Shaping a minibinder against UbiX

A methionine sits on the face of a helix in the bacterial flavin prenyltransferase UbiX, with leucines along the same face and lysines on either flank. That helix and its neighboring loops are the site for a helical minibinder of 63 residues. All structures and outcomes here are computed predictions, and no binding has been measured.

The target sequence is: MKQKKIIIAITGASGVIYGLKLVETLNQHKNISTFIIISNAGKKVLDLEIPNWKQKFSKYNLYSENQLEAPMASGSWQHNGMVIIPCSMATLGYIAMGIGNNLIHRAADVCLKEEKKLILVPRETPLNLIHLKNMMQLKQAGATILPPCPNFYTKPKTISDLINQLVAKVLDHLQIEHNLSPRWGDKKLFKNF

The starting binder is: SSSAEAFREVLRDVLGWLSPDNVRWLMRNVRESRDLSPEEKREFLAVLAEFLAMVKERERRNS

The two are predicted to dock like this:
């Protein structure tokens, strides 16, 4: 059984529940090890949106954004992908400009340099031209941009359905098997855009 | 190949977040940009016009 190592970064944007759900889902797999980085701004959003987040994350392998000695900062450390969920526009900008200096920025830059999977889940409306140009640059550098968008044709019945749809897309891009959302429905939904 | 195609790809990725007002605002930003060439402005505006039509149609269906 192959062990997979997945980096998850939670930054200061609304929707930290997507990050928590991804972490919980990945840790249901015996062959996946998770390495979780929570930015200082991400902790503030967690305090507001998931007040008991410290308890929920207490059993996981957590890193602070200041731990530049962590394995994911090194190009020689092997892993199977990094996901920034949610990805703030500030984090997006730092990575696009190559000027980041915290662990999240460093690990993302290593992914781009080493051609490892980097998935960015941005959440911002309205979008301005600077946001789009940063996304263009990152996409051209090899990152995957996965905004959390409701699927109108499935008409999700709960907030949990919306969260599961996004997490399922992330897992698909990581090539990790799951049963969160029927793939049959996903084909039909994506054809409408 | 062109930056216009990269722009189209990103807009496709974020299509679900766009409103007609957001697309119109982006069109203004493109017209007023000091960083885009006249050719890039023409190309980006053409792409935005396509997306404006798509987003307006989606809004009508959802109203």
């Amino acid at each position: 059984m192959k062990q997979k190592k997945i980096i998850i970064a939670i930054t200061g944007a609304s929707g930290v529940i997507y990050g928590l759900k991804l972490v919980e889902t990945l840790n249901q797999h015996k062959n996946i090890s998770t390495f979780i980085i929570i930015s200082n701004a991400g902790k503030k959003v967690l305090d507001l949106e998931i007040p008991n987040w410290k308890q929920k994350f207490s059993k996981y392998n957590l890193y602070s954004e200041n731990q530049l000695e962590a394995p994911m900062a090194s190009g020689s450390w092997q892993h199977n992908g990094m996901v920034i969920i949610p990805c703030s526009m500030a984090t997006l900008g730092y990575i696009a400009m190559g000027i980041g200096n915290n662990l999240i920025h460093r690990a993302a830059d290593v992914c781009l340099k080493e051609e490892k999977k980097l998935i960015l889940v941005p959440r911002e409306t309205p979008l301005n031209l600077i946001h789009l140009k940063n996304m263009m640059q990152l996409k051209q550098a090899g990152a995957t941009i996965l905004p959390p968008c409701p699927n109108f044709y499935t008409k999700p019945k709960t907030i949990s359905d919306l969260i599961n749809q996004l997490v399922a897309k992330v897992l698909d891009h990581l090539q990790i098997e799951h049963n969160l959302s029927p793939r049959w429905g996903d084909k039909k939904l994506f054809k409408n855009f | 190949s062109s930056s216009a195609e990269a722009f189209r790809e990103v807009l496709r990725d974020v299509l679900g977040w766009l409103s007609p007002d957001n697309v119109r605002w982006l069109m203004r930003n493109v017209r007023e940009s000091r960083d885009l060439s006249p050719e890039e402005k023409r190309e980006f505006l053409a792409v935005l016009a396509e997306f404006l039509a798509m987003v307006k149609e989606r809004e009508r269906r959802n109203s």

The methionine is the target's Met136. The binder's first helix lies across it and Leu132 and continues toward the loop around Pro147, with a salt bridge from binder Asp13 to target Lys139. The second helix follows the target from Pro126 to Leu129. Each substitution is made in the working design, the best so far, and compared with it.

The first design, V10K, replaces a valine in the binder's first helix that rests against the target's Leu132, Met135 and Met136. The predicted verdict is a greatly impaired binder. The model can no longer place it reliably on the target, probably because a lysine here would bury its charge among nonpolar side chains.

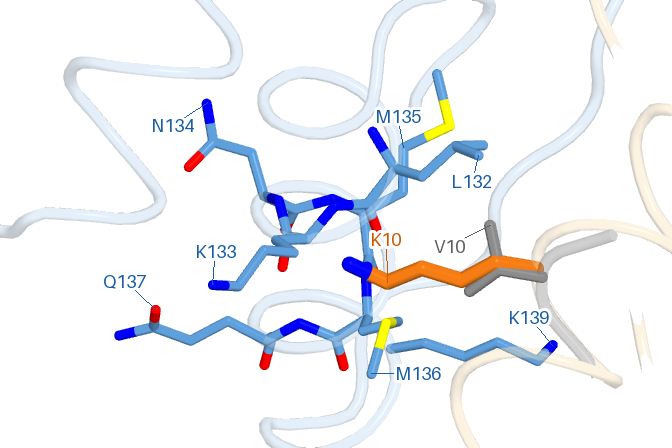
V10K laid onto the earlier design's pose near Leu132, Met135 and Met136, with the old side chain gray, the new one orange and target residues blue. These views use one predicted model apiece and draw its polar contacts as dashes; the text goes by what most predictions agree on, which may be fewer bonds.

S33D changes a serine in the loop after the binder's second helix, where it has no consistent contact with the target. With S33D in place, predicted binding is stronger. The aspartate touches the target's Leu129 and forms a salt bridge with Lys133, while binder Leu36 also settles against that lysine. The charge pair seems to anchor the loop, and this becomes the working design.

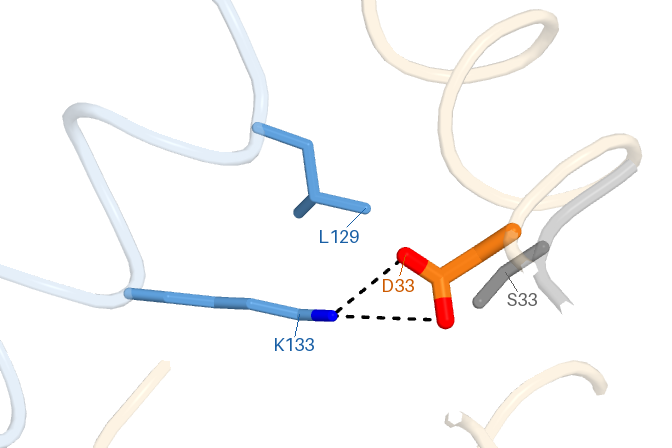
S33D with the target's Leu129 and Lys133.

D33E lengthens that same aspartate, the partner of Leu129 and Lys133, by one methylene. Judged against the working design, it diminishes predicted binding. Glutamate keeps both interactions, but binder Leu36 loses its contact with Lys133. The shorter acid may hold the loop at a better distance, and Asp33 stays.

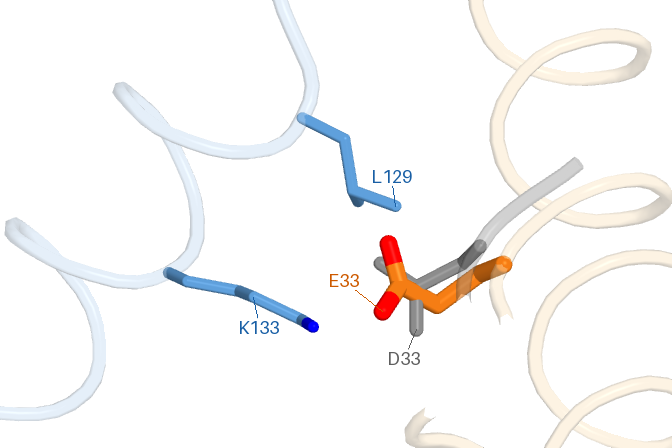
D33E with the target's Leu129 and Lys133.

F7Y adds a hydroxyl to the first-helix phenylalanine, which in the working design lies against the target's Leu129, Leu132 and Met136. Modeling suggests that the binder loses much of its affinity. No dependable bound arrangement emerges. Presumably this hydrophobic spot offers the hydroxyl neither room nor a hydrogen-bonding partner.

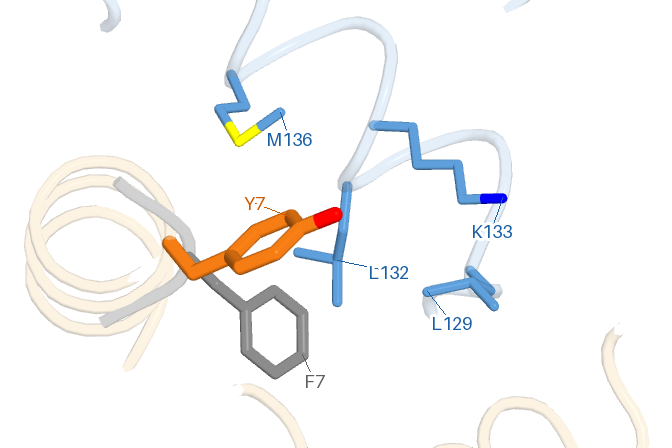
F7Y among the target's Leu129, Leu132, Lys133 and Met136.

F7T exchanges the same ring, with its contacts to the two leucines and the methionine, for a small polar side chain. If the binder takes on F7T, its engagement is expected to be severely impaired. Again its position on the target is uncertain. Threonine probably leaves much of the ring's space empty, and its branching also suits a helix poorly.

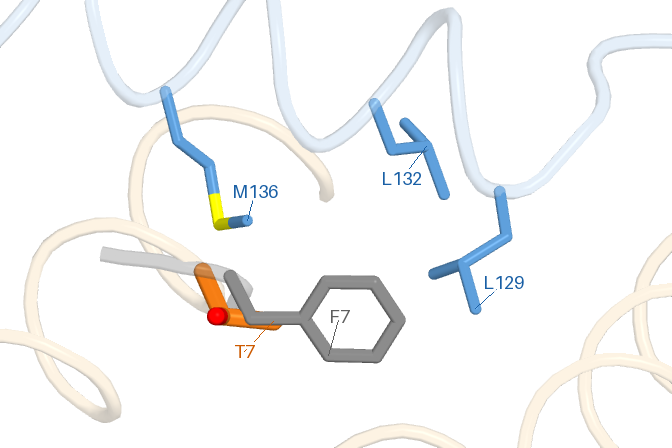
F7T near the target's Leu129, Leu132 and Met136.

L26Y alters a second-helix leucine that touches the target's Asn128 and Leu132. Built into the working design, it loosens binding in the model. Tyrosine keeps those neighbors and reaches Leu127, hydrogen bonding to its backbone. But binder Asn22 loses its own bond to that backbone, and binder Trp17 and Asp33 part from target Glu124 and Leu129, respectively. The larger ring appears to make its contacts at its neighbors' expense.

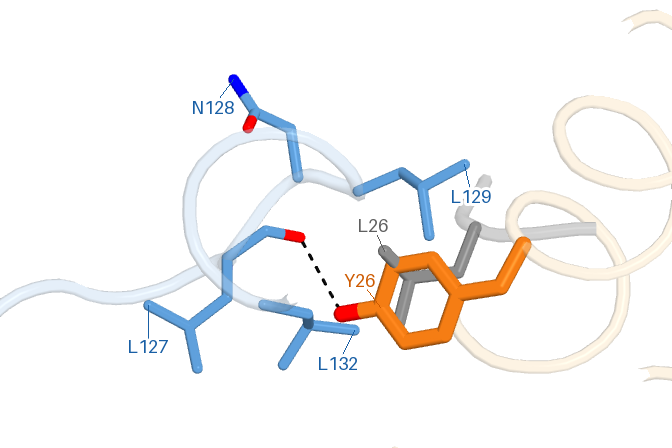
L26Y beside the target's Leu127, Asn128, Leu129 and Leu132.

D33A and D35E come together in the binder's loop, where Asp33 touches Leu129 and pairs with Lys133, and Asp35 only grazes that lysine. The prediction for this design is a poorer binder. Glu35 takes over the salt bridge, Ala33 hardly reaches Leu129, and Leu36 leaves Lys133. The substitutions cannot be judged separately, but a bridge from position 35 does not seem to replace the earlier arrangement.

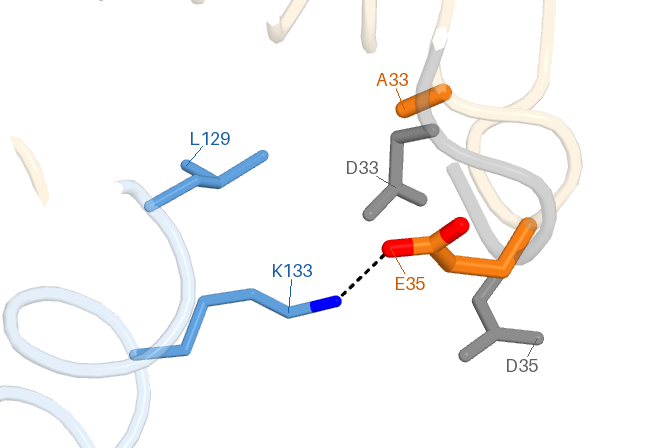
D33A and D35E with the target's Leu129 and Lys133.

L36Y puts an aromatic ring in place of the loop leucine that leans on the target's Lys133. With L36Y in place, computed binding is weaker than for the working design. Tyrosine still lies against the lysine, so the contacts do not explain the difference.

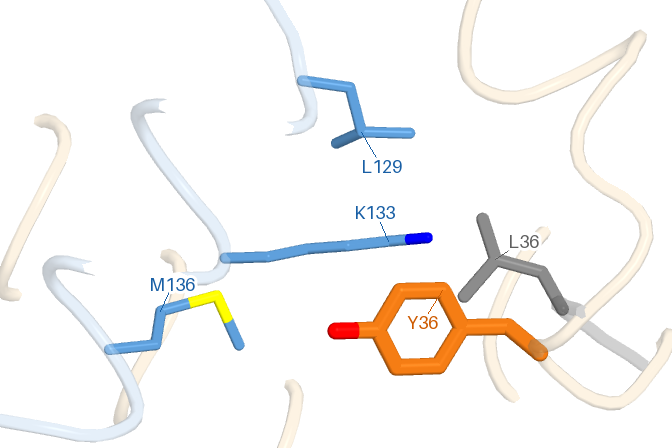
L36Y near the target's Leu129, Lys133 and Met136.

L36A trims that leucine beside Lys133, and is paired with N62K, at a third-helix position with no steady target contact. Relative to the working design, the pair reduces predicted binding. Neither new residue holds on to the target, although binder Leu26 now meets Leu129 and binder Arg58 meets Phe152. Losing the leucine's cover over Lys133 is a plausible cause, but a contribution from N62K cannot be excluded.

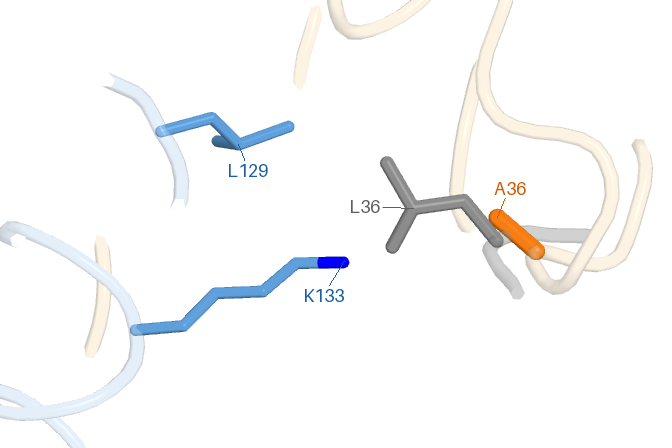
L36A near the target's Leu129 and Lys133.

V14P replaces a first-helix valine that contacts the target's Leu127. Modeling points to a large loss of affinity, and gives no trustworthy placement of the binder. Proline lacks the amide hydrogen that a helix needs, so it probably distorts the segment carrying much of the interface.

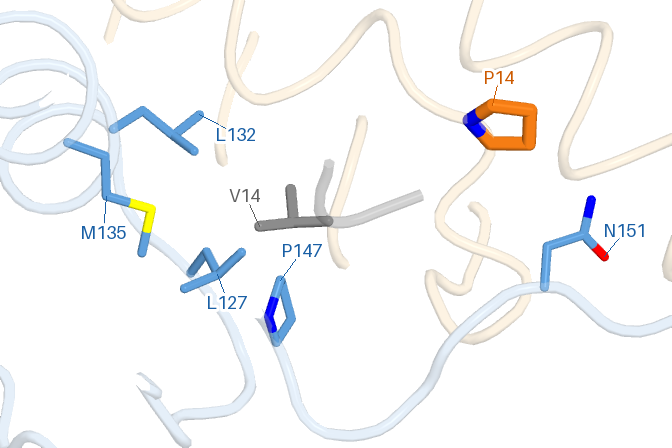
V14P laid onto the earlier design's pose, near the target's Leu127, Leu132, Met135 and Pro147.

F7W enlarges the ring that sits against the target's Leu129, Leu132 and Met136. If the binder takes on F7W, the model expects much poorer engagement. Tryptophan keeps Leu132 and Met136 but trades Leu129 for Lys133. Binder Phe44 now touches Leu129, and Leu36 loses Lys133. The indole may crowd the loop, which together with tyrosine and threonine suggests a nonpolar space closely sized to phenylalanine.

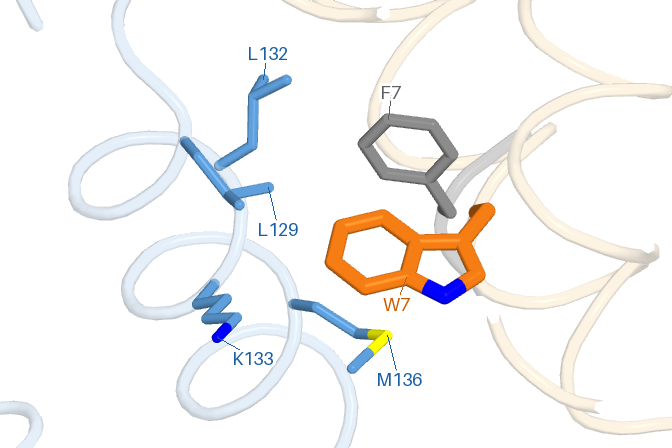
F7W among the target's Leu129, Leu132, Lys133 and Met136.

L18F changes a leucine in the turn after the binder's first helix, which only brushes the target's Leu127. Introduced into the working design, it is predicted to loosen binding. Phenylalanine makes fuller contact with Leu127, and binder Leu26 gains Leu129, but Asn22 loses its hydrogen bond to the Leu127 backbone. As with L26Y, added bulk seems to cost a useful polar interaction.

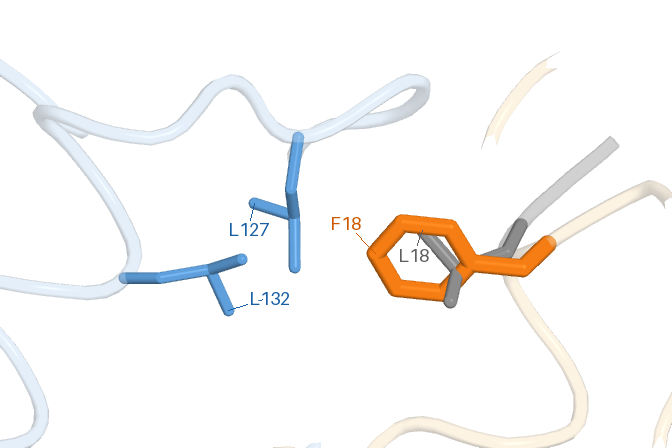
L18F beside the target's Leu127 and Leu132.

A6L extends an alanine early in the first helix that touches the target's Met136 and Gln140. The computed verdict is an improved binder. Leucine keeps both neighbors and also reaches Lys139. There is apparently room at this edge to bury more surface with a residue that favors helices. A6L joins S33D in the working design.

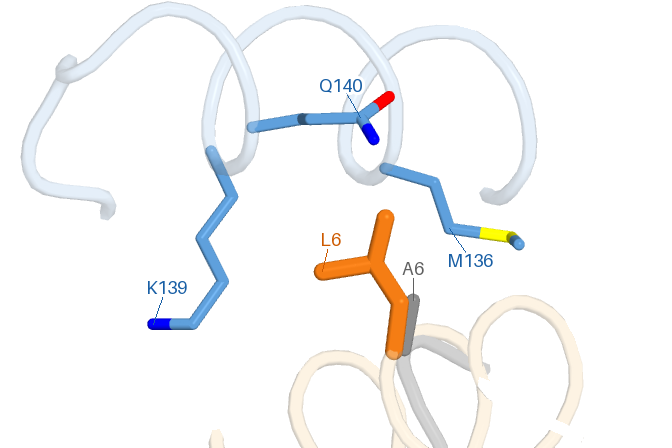
A6L with the target's Met136, Lys139 and Gln140.

F7I and D35E are made together, replacing the ring that spans the target's Leu129, Leu132 and Met136 and the loop aspartate that skims Lys133. With both in place, predicted binding is weaker. Isoleucine retains only Met136, though binder Leu11 now touches Leu132, and Glu35 remains at the margin of Lys133. An underfilled space at position 7 would fit the earlier results, but this design does not isolate it.

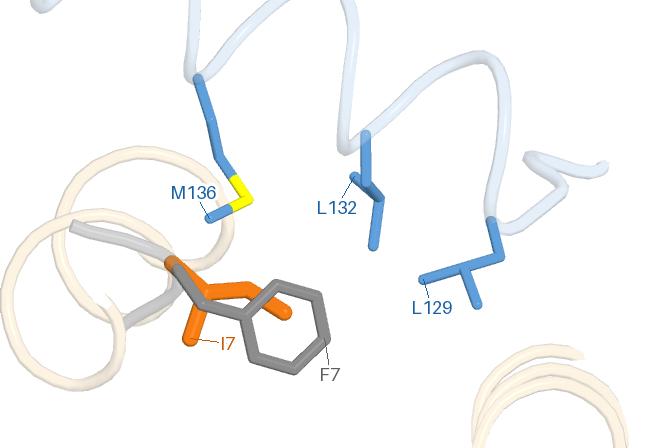
F7I near the target's Leu129, Leu132 and Met136.

The next design combines W17M and N29Q. Trp17, at the end of the binder's first helix, lies against the target's Arg123, Thr125 and Pro147 through Cys149, and hydrogen bonds to the Pro148 backbone. Asn29, in the second helix, touches Leu129 and bonds to its backbone. Judged against the working design, the pair improves predicted binding. Met17 gives up the hydrogen bond and rests against Glu124, Leu127 and Pro147, while Gln29 keeps the asparagine's interactions and adds Asn128. The flexible methionine may fit the loops more easily, or the longer amide may sit better. Neither can be credited alone, and both are carried forward.

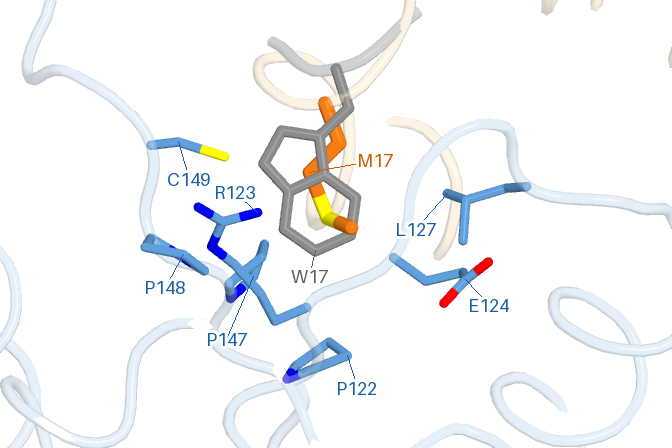
W17M among the target's Arg123, Glu124, Leu127, Pro147 and Pro148.

L15Y and N22L change a first-helix leucine with no stable target contact and the second-helix asparagine that touches Pro126 and bonds to the Leu127 backbone. Modeling suggests that the binder loses affinity. Tyr15 stays clear of the target, and Leu22 touches Leu127 but cannot make the side-chain hydrogen bond. Binder Trp25 also loses Pro126, and Gln29 loses Asn128. The missing bond is a likely cause, though L15Y may share the responsibility.

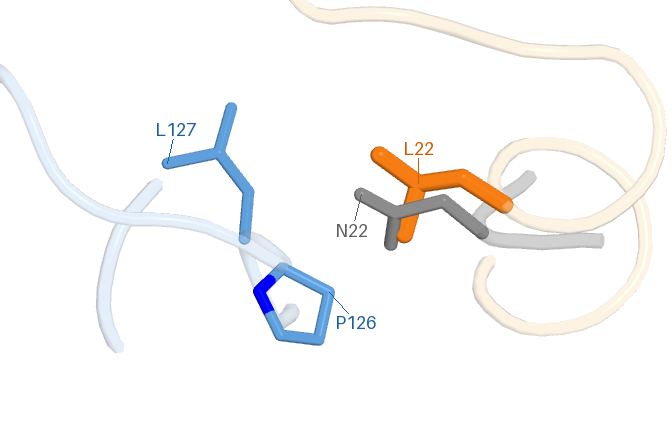
N22L beside the target's Pro126 and Leu127.

The best design overall carries A6L, W17M, N29Q and S33D. It is predicted to bind far better than the starting design, with a confidently modeled interface.

Its sequence is: SSSAELFREVLRDVLGMLSPDNVRWLMRQVREDRDLSPEEKREFLAVLAEFLAMVKERERRNS

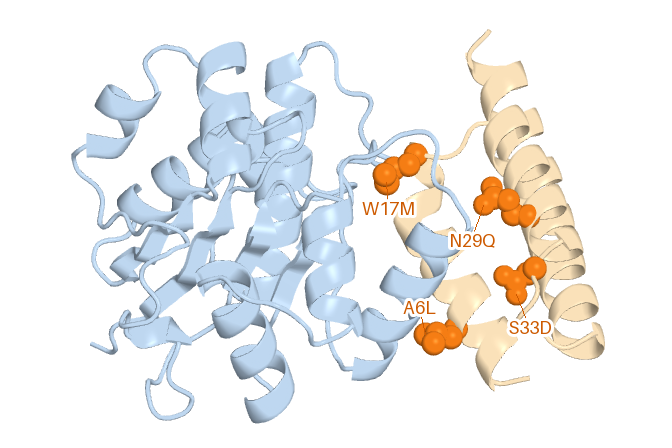
The whole final complex, with the target pale blue, the binder pale orange and the side chains that differ from the start as orange spheres.

For this target, the predictions favor an unbroken first helix that presents nonpolar side chains to Leu127, Leu132, Met135 and Met136. Binder position 7 does best with phenylalanine, positions 10 and 14 are served by valine, and position 6 benefits from leucine reaching toward Lys139, which also pairs with binder Asp13. Along the target's Pro126 to Leu129, the models favor amides that bond to the backbone, from binder Asn22 and Gln29, with Trp25 and Leu26 alongside. Met17 is supported only in combination with Gln29. At the target's Lys133, they prefer a short acid at position 33 and a leucine at 36.

The predictions argue against a charge at position 10, proline at 14, and polar, smaller or larger replacements for Phe7. They also disfavor aromatic rings at 18, 26 and 36, and an added contact seems a poor bargain when it costs the hydrogen bond from binder Asn22 to the target's Leu127.